Mutations in a minibinder against an Acinetobacter fimbrial biogenesis chaperone

Target, a fimbrial biogenesis chaperone from an unclassified Acinetobacter (possibly one domain of the protein): MKKIIAFLISSICYVSGTQAGVSVDPVQMYILNQGKQKSTTVTLESKDEAEKRIFEIKAFKWTQKDNGENVLEPDNSLIINPKNFILQPNGKQTVRVGFNRPIESVLNGQQEGTWRIMIDEIPQAVKESSVNFLMSFNLPLFVGKLTKITKHAKRHFWLNDVCTCHGLLPSHSA

Starting minibinder, 65 residues: MPKYFRIIVEGEGEKDFKRLFKKLKKLKKKLNENGDDSDEAIEKRKEELEEMLKGEPFTVKIEIE

Here is the predicted structure of the unmutated complex.
Amino acid sequence: MKKIIAFLISSICYVSGTQAGVSVDPVQMYILNQGKQKSTTVTLESKDEAEKRIFEIKAFKWTQKDNGENVLEPDNSLIINPKNFILQPNGKQTVRVGFNRPIESVLNGQQEGTWRIMIDEIPQAVKESSVNFLMSFNLPLFVGKLTKITKHAKRHFWLNDVCTCHGLLPSHSA
Amino acid sequence: MPKYFRIIVEGEGEKDFKRLFKKLKKLKKKLNENGDDSDEAIEKRKEELEEMLKGEPFTVKIEIE
């Protein structure tokens, strides 16, 4: 009888240290070496989760109007591999993103371009679940040469500060 | 009717989402233990989640699906 009590206490101790989550690395993506580098990667890792997750990845061309409004448009120039995957418990998945044509032609004479990579969790068939969370990771992809103006716009976009990211920035950045 | 909260994270300011996942795990457990899955309860929980996440060092958007 006393041995059964000790066994139950040991089982409780083994469960108490579990921490579930998904990590994403990097959270900002770059393809900076025009002509030499045409792709980059992002890695998702599952830690201490009991269930698999299913992800789908889409890319959008990201631009900004003169009034500071963000515009996202579907993009066919970016190759994503894999476009879908299962992230197993304690598993790891690397996703490669790159272009299907020379970066110079993708940028169409511009020094730099920006994309958003959306990594969306897909609902799974569940028998008894009532409420669940789906994760989405919205990651920027910067392509070409970074400029001082691009770095400032990048920082202020995620702060939603219209005064600093508005199209009224001085034109001397050309 | 689907009962999914899509948590959209923009990673530009922070790499470590461990705290977010910890909060979400706690909330999911609370929502499912109470058993109240009415539309009114779901909307109330979305507001609670939005308030809980306001202090995070990254932008989070929540959509009900």
């Amino acid at each position: 009888m006393k041995k059964i009590i000790a066994f139950l206490i040991s089982s409780i101790c083994y469960v108490s240290g579990t921490q579930a989550g998904v990590s994403v690395d990097p959270v900002q993506m770059y393809i900076l070496n025009q002509g030499k580098q045409k792709s980059t990667t992002v890695t998702l890792e599952s830690k201490d989760e009991a269930e698999k997750r299913i992800f789908e990845i889409k890319a959008f061309k990201w631009t900004q109007k003169d009034n500071g409004e963000n515009v996202l448009e579907p993009d066919n120039s970016l190759i994503i591999n894999p476009k879908n995957f299962i992230l197993q418990p304690n598993g790891k998945q690397t996703v490669r993103v790159g272009f299907n044509r020379p970066i110079e032609s993708v940028l169409n004479g511009q020094q730099e371009g920006t994309w958003r990579i959306m990594i969306d969790e897909i609902p799974q068939a569940v028998k008894e679940s009532s409420v669940n969370f789906l994760m989405s990771f919205n990651l920027p992809l910067f392509v070409g040469k970074l400029t001082k103006i691009t770095k400032h716009a990048k920082r202020h976009f995620w702060l939603n500060d219209v005064c600093t990211c508005h199209g009224l920035l001085p034109s001397h950045s050309a | 009717m689907p009962k999914y909260f899509r948590i959209i994270v923009e990673g530009e300011g922070e790499k470590d989402f461990k705290r977010l996942f910890k909060k979400l795990k706690k909330l999911k457990k609370k929502l499912n233990e109470n058993g109240d899955d009415s539309d009114e309860a779901i909307e109330k929980r979305k507001e609670e989640l939005e308030e809980m996440l306001k202090g995070e060092p990254f932008t989070v958007k929540i959509e009900i699906e």

The site centers on a target strand running from S130 to L139. The binder's first strand pairs with it through backbone hydrogen bonds to N132, L134, S136 and N138. On one face of this pairing, the binder's helices meet target V131, F133 and M135, with G21 and V22 nearby. On the other, the binder's strand reaches target E121 and P123.

All structures and effects described here are predicted by models, and none has been checked by experiment. Each design is made from and compared with the working design, the best so far. Mutations always refer to the binder.

Design 1. I8Q replaces a first-strand isoleucine that rests against target S136. Computed binding is essentially unchanged, and the starting sequence remains the working design. The glutamine touches target M118, S136 and N138 and hydrogen-bonds to N138, but this bond may only repay the cost of taking a polar group out of water.

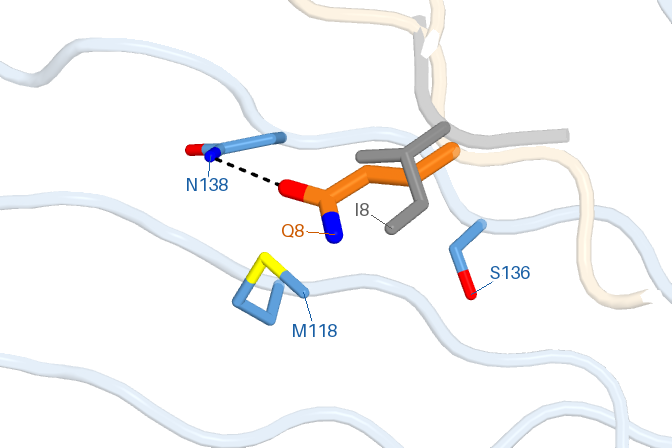
I8Q beside target M118, S136 and N138, with the old side chain in gray, the new one in orange and target residues in blue. In every panel, a dashed line is a polar contact in that particular model; the text goes by what most predictions agree on, which may be fewer bonds.

Design 2. D37E lengthens an acidic loop residue that has no stable contact with the target. The design is predicted to bind about as tightly as before and is set aside. The glutamate reaches target S129 with a hydrogen bond, which is probably worth little where water can compete.

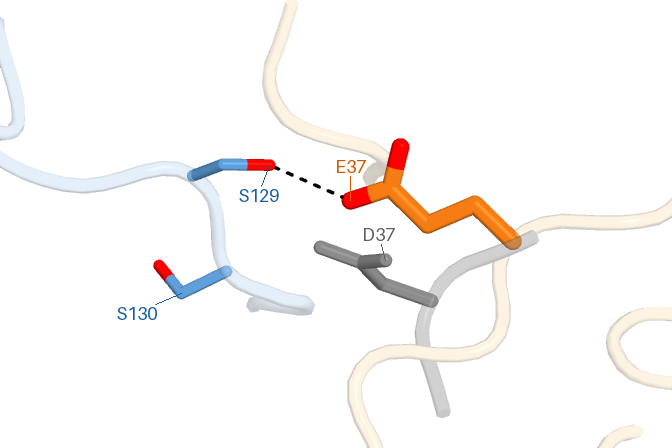
D37E with target S129 and S130.

Design 3. Y4P, K18L, F21I and K22R are made together. In the first strand, Y4 lies against target P123, N132 and L134 and hydrogen-bonds to the Q124 backbone. In the first helix, F21 covers target G21, V22 and M135, while K18 and K22 graze Q19. Computed binding goes down, and the mutations are dropped. L18 gains contact with target A20, G21, V22 and K47, and R22 stays peripheral, but P4 loses P123 and Q124, and I21 loses M135. Those losses, or proline's poor fit in a strand, could be responsible.

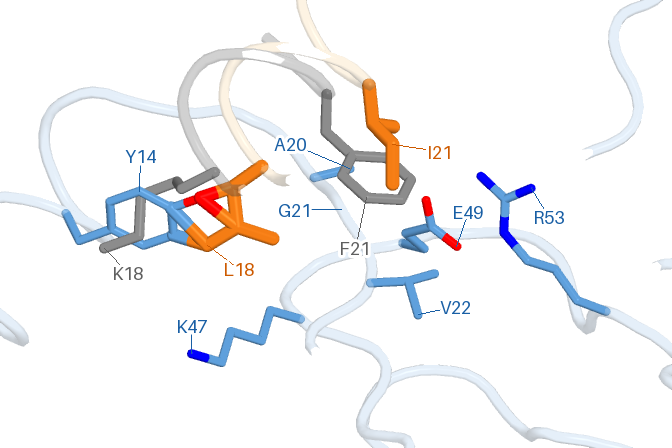
F21I and K18L near target A20, G21, V22 and K47.

Design 4. D37I puts a branched hydrocarbon in place of the loop aspartate, which makes no lasting target contact. This design is predicted to bind more tightly and becomes the working design. I37 sits against target S129, and binder M1 and K3 gain backbone hydrogen bonds to target E128 and S130, extending the strand pairing. Binder E10 also meets target W158. Since glutamate brought no gain here, an uncharged, nonpolar side chain may be what helps this end of the interface settle.

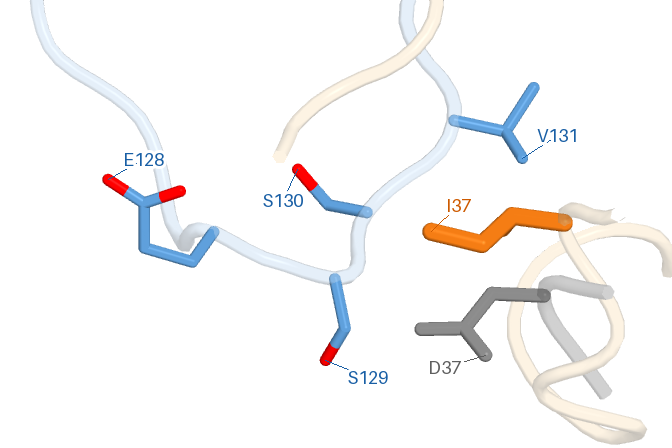
D37I with target E128, S129, S130 and V131.

Design 5. R6Y exchanges a first-strand arginine that lies along target L134 and S136 and hydrogen-bonds to S136 and the E121 backbone. Computed binding goes down sharply, so R6 stays. The tyrosine retains only the L134 contact, and binder L49 parts from target F133. A rigid ring apparently cannot reach the oxygens that accept hydrogen bonds from the long, flexible arginine.

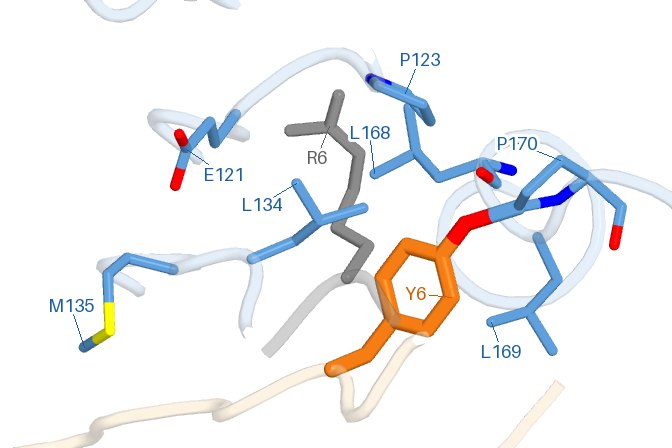
R6Y near target E121, P123 and L134.

Design 6. K15E reverses the charge of a loop residue with no consistent target contact. The result is predicted to bind more weakly and is not kept. E15 only brushes target V27, and binder E10 loses its contact with target W158. These contacts offer no clear explanation, although adding negative charge to an already acidic loop may be unfavorable.

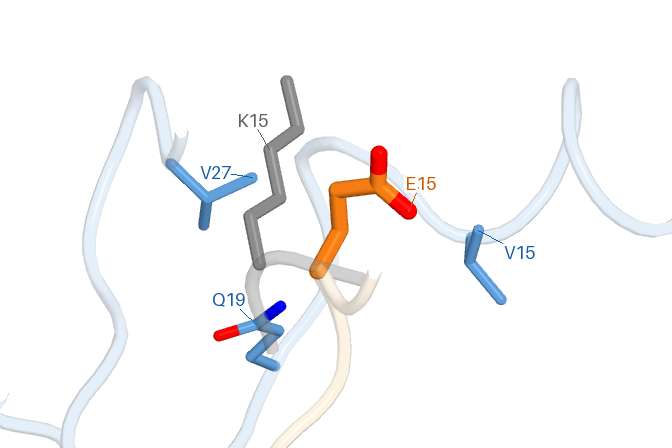
K15E near target V15, Q19 and V27, with the old binder laid onto the new pose.

Design 7. M1K, E12L, E14F and F21E are combined. M1 pairs with the target E128 backbone, loop residue E12 touches target F157, E14 has no settled contact, and F21 covers target G21, V22 and M135. Computed binding holds level, and the working design is unchanged. K1 keeps the backbone pairing, while L12 and F14 hardly reach the target. E21 still touches target G21 and M135, hydrogen-bonds to the V22 backbone and forms a salt bridge with R53, though it also approaches the like-charged E49. These polar bonds may offset the loss of the ring, but the other mutations could mask a cost.

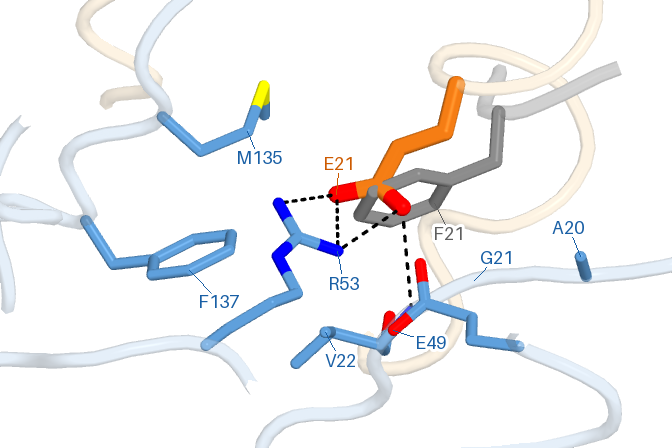
F21E among target G21, V22, E49, R53 and M135.

Design 8. K3R swaps one basic residue for another at the start of the first strand, where the backbone pairs with target S130 and N132. Computed binding goes up, and R3 joins I37 in the working design. The arginine makes the same backbone bonds as the lysine, so the contacts leave the gain unexplained.

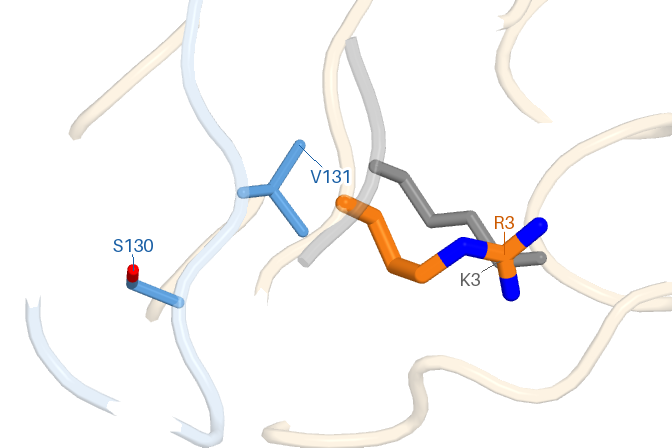
K3R beside target S130 and V131.

Design 9. E63H alters a second-strand residue that skims target P170 and H172. Predicted binding stays about the same, and E63 is retained. The histidine makes no stable contact, and a salt bridge appears between binder K61 and target D161 with no evident benefit. Position 63 is probably too peripheral to matter much.

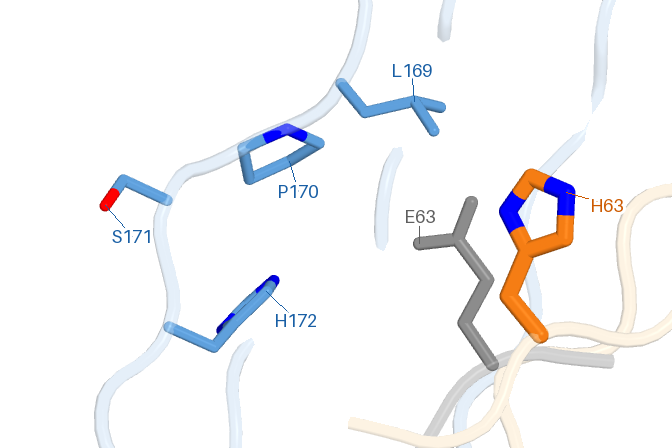
E63H near target P170 and H172.

Design 10. F5H replaces a first-strand phenylalanine whose ring lies against target V131 and F133 and whose backbone pairs with N132 and L134. The design is predicted to bind much more weakly and is discarded. H5 keeps the pairing and the F133 contact but loses V131. Binder L31 and L49 also lose target F133, and binder N32 no longer rests on V131. Although binder R3 and I37 now touch V131, a smaller, polar ring seems to loosen the hydrophobic cluster joining the binder's strand and helices to the target.

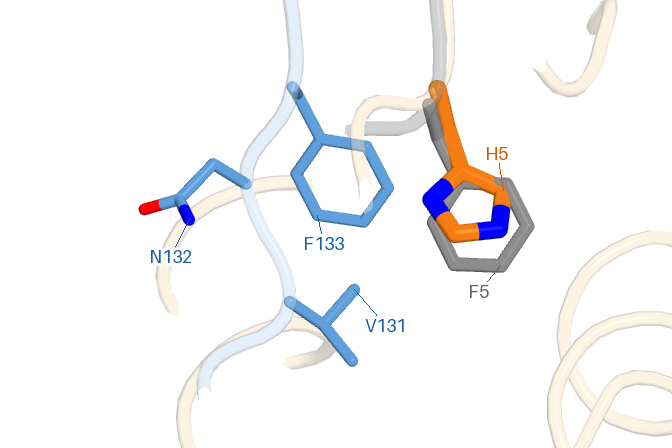
F5H with target V131, N132 and F133.

Design 11. F21L, L24F, I42N and E63Q are introduced at once. In the first helix, F21 covers target G21, V22 and M135, and L24 touches F133 and M135. I42, in the second helix, grazes target V131, and E63 skims P170 and H172. Computed binding goes down by a wide margin, and none of the four is kept. L21 has no stable target contact, F24 holds only F133, N42 remains marginal and Q63 makes no lasting contact. Binder I7 also loses target F133. The loss of both helix contacts with M135 is a plausible cause, though no single mutation is isolated.

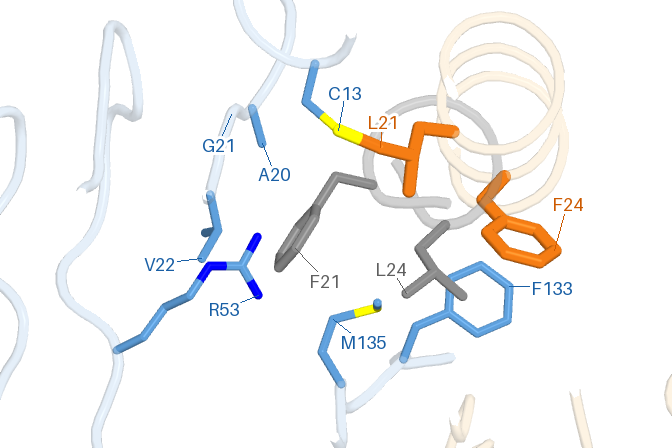
F21L and L24F near target G21, V22, F133 and M135.

Design 12. G11E adds a side chain just past the first strand, where glycine lightly touches target V27, N138 and L139. The design is predicted to bind more weakly, and the mutation is left behind. E11 lies against target V27, Q28 and L139, hydrogen-bonds to Q28 and pairs with the N138 backbone. The cost of placing a charge against valine and leucine may outweigh these added contacts.

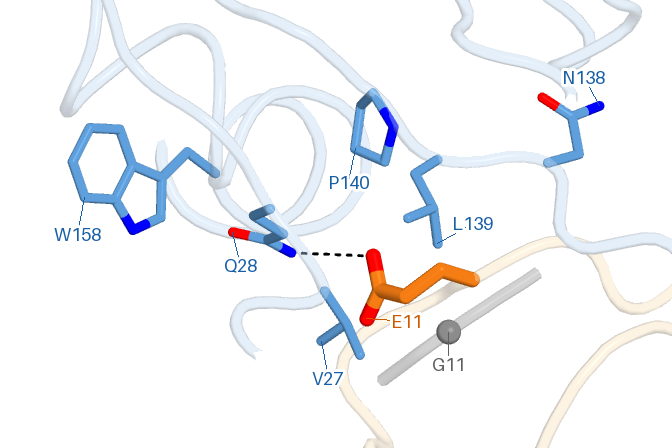
G11E with target V27, Q28, N138 and L139.

Design 13. Y4F, G11P, E12Q and L31F come as a set. Y4 contacts target P123, N132, L134 and the Q124 backbone, G11 grazes V27, N138 and L139, E12 touches W158, and L31, in the first helix, meets V131 and F133. Computed binding goes up, and all four enter the working design. F4 gives up the Q124 hydrogen bond but adds target V126. P11 rests on target V27 and L139 without bringing a charge, Q12 hardly touches W158, and F31 sets a larger side chain against V131 and F133. Binder I42 now meets V131 too. Better nonpolar packing is a likely reason, but the credit cannot be divided.

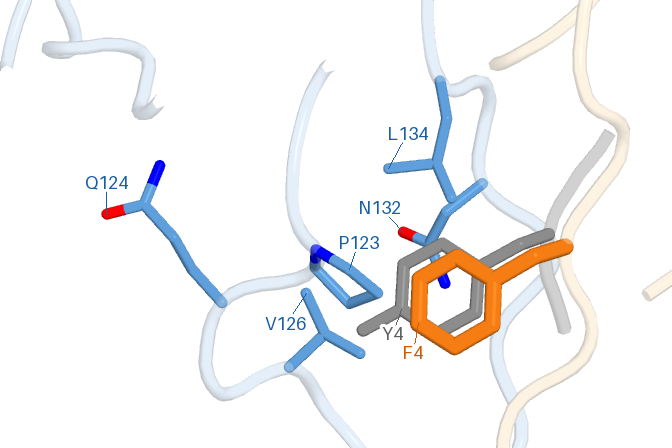
Y4F among target P123, Q124, V126, N132 and L134.

Design 14. P2L, R3A, E14D and R45E are applied together. Near the N-terminus, P2 touches target V126 and E128, and R3 pairs with S130 and N132. Loop residue E14 brushes target V27, and R45, in the second helix, brushes V131. The design is predicted to bind far more weakly and is not carried forward. L2 keeps only V126, while A3 retains its pairing and touches V131. D14 stays marginal, and E45 has no stable contact. Binder M1 shifts from target E128 to S129 and S130, and F4 loses V126. The rearranged N-terminus or the removal of two arginines may underlie the drop.

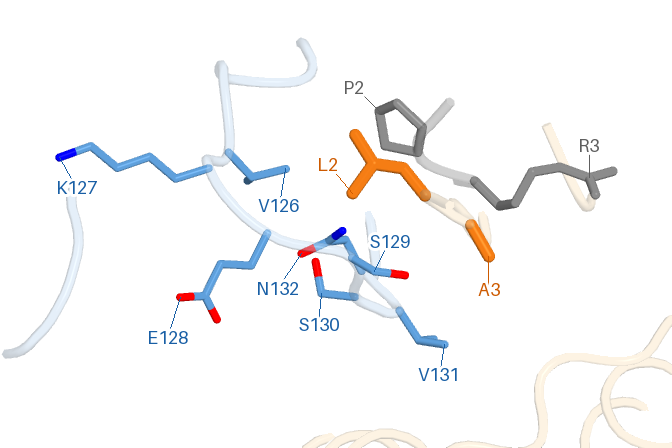
P2L and R3A along target V126 to N132.

Design 15. R3L and R6M in the first strand accompany E56L and P57G in a loop with no steady hold on the target. R3 pairs with target S130 and N132, and R6 hydrogen-bonds to S136 and the E121 backbone. Computed binding goes down, so the working design stands. L3 keeps its pairing and touches target V131, while L56 and G57 make no stable contact. M6 still lies along target L134 and S136 but, like the tyrosine in design 5, forms neither hydrogen bond. That loss probably contributes, perhaps along with the removal of R3.

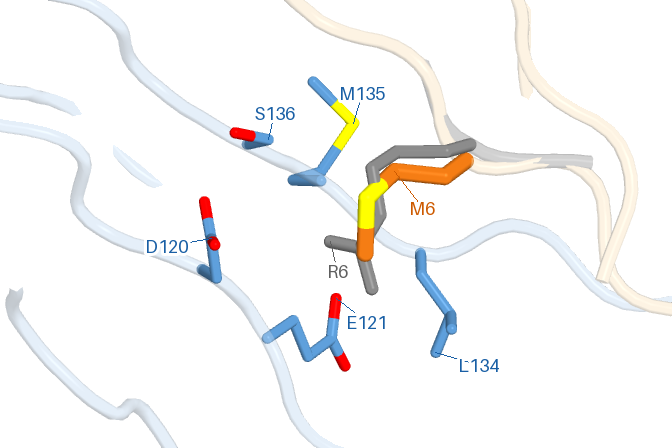
R6M near target E121, L134 and S136.

Design 16. I8T puts a smaller, polar side chain at the strand position that touches target S136. There is no appreciable change in computed binding, and I8 remains. The threonine contacts target S136 and W158. Together with design 1, this suggests that position 8 need not be hydrophobic.

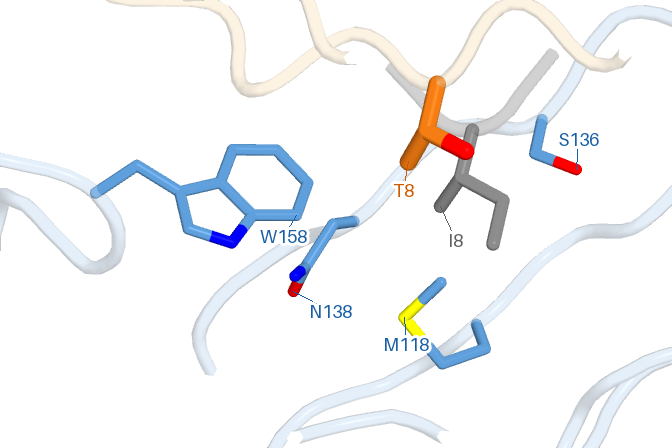
I8T with target M118, S136, N138 and W158.

Design 17. R45Q removes a positive charge from the second helix, where the arginine grazes target V131. The design is predicted to bind about equally well and is not adopted. Q45 is just as marginal, suggesting that this charge contributes little.

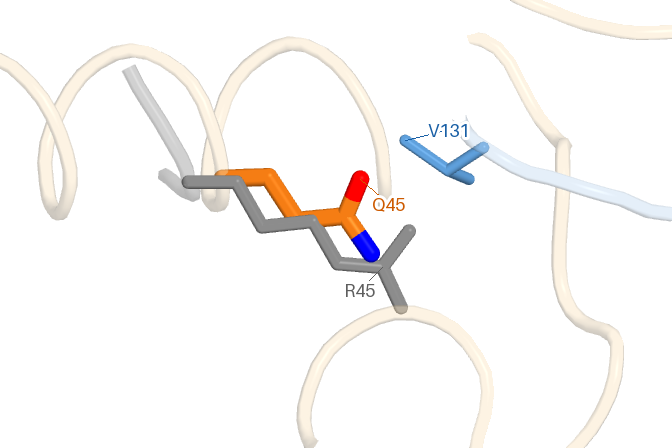
R45Q near target V131.

The best design overall is design 13, which carries K3R, Y4F, G11P, E12Q, L31F and D37I. It is predicted to bind much more tightly than the starting sequence, with a confidently modelled interface.

Final sequence: MPRFFRIIVEPQGEKDFKRLFKKLKKLKKKFNENGDISDEAIEKRKEELEEMLKGEPFTVKIEIE

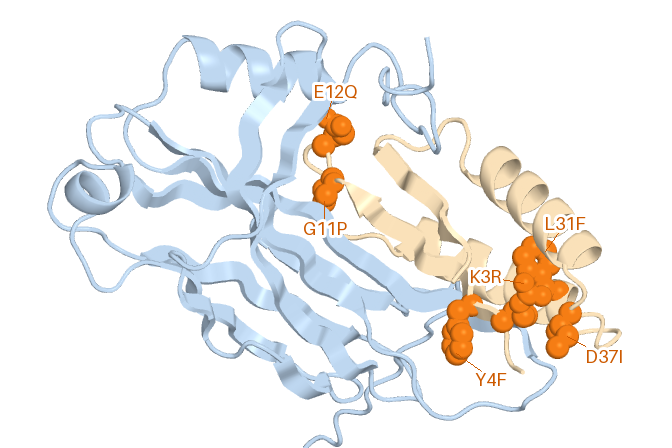
The final complex, with the target in pale blue, the binder in pale orange and side chains that differ from the start as orange spheres.

Against this target, the predictions favor a binder whose N-terminal segment pairs with the target backbone from E128 to N138. Hydrophobic side chains should enclose target V131, F133 and M135, with phenylalanine at binder position 5 supported by I7, F21, L24, F31 and L49. On the opposite face, they favor arginine at position 6, hydrogen-bonded to target S136 and the E121 backbone. Single mutations also support arginine at 3 and isoleucine at 37. Phenylalanine at 4 and 31 and proline at 11 suit nonpolar target surfaces, but are supported only as part of a set.

The predictions disfavor histidine at binder position 5, tyrosine at 6, and glutamate at 11 or 15. In the final model K15 forms a salt bridge with target D25, which may explain its preferred charge. Designs in which position 21 loses target M135 also fare worse, though always alongside other mutations. Positions 8, 45 and 63 tolerate the polar replacements tried at them singly, and an extra hydrogen bond does not by itself assure tighter predicted binding.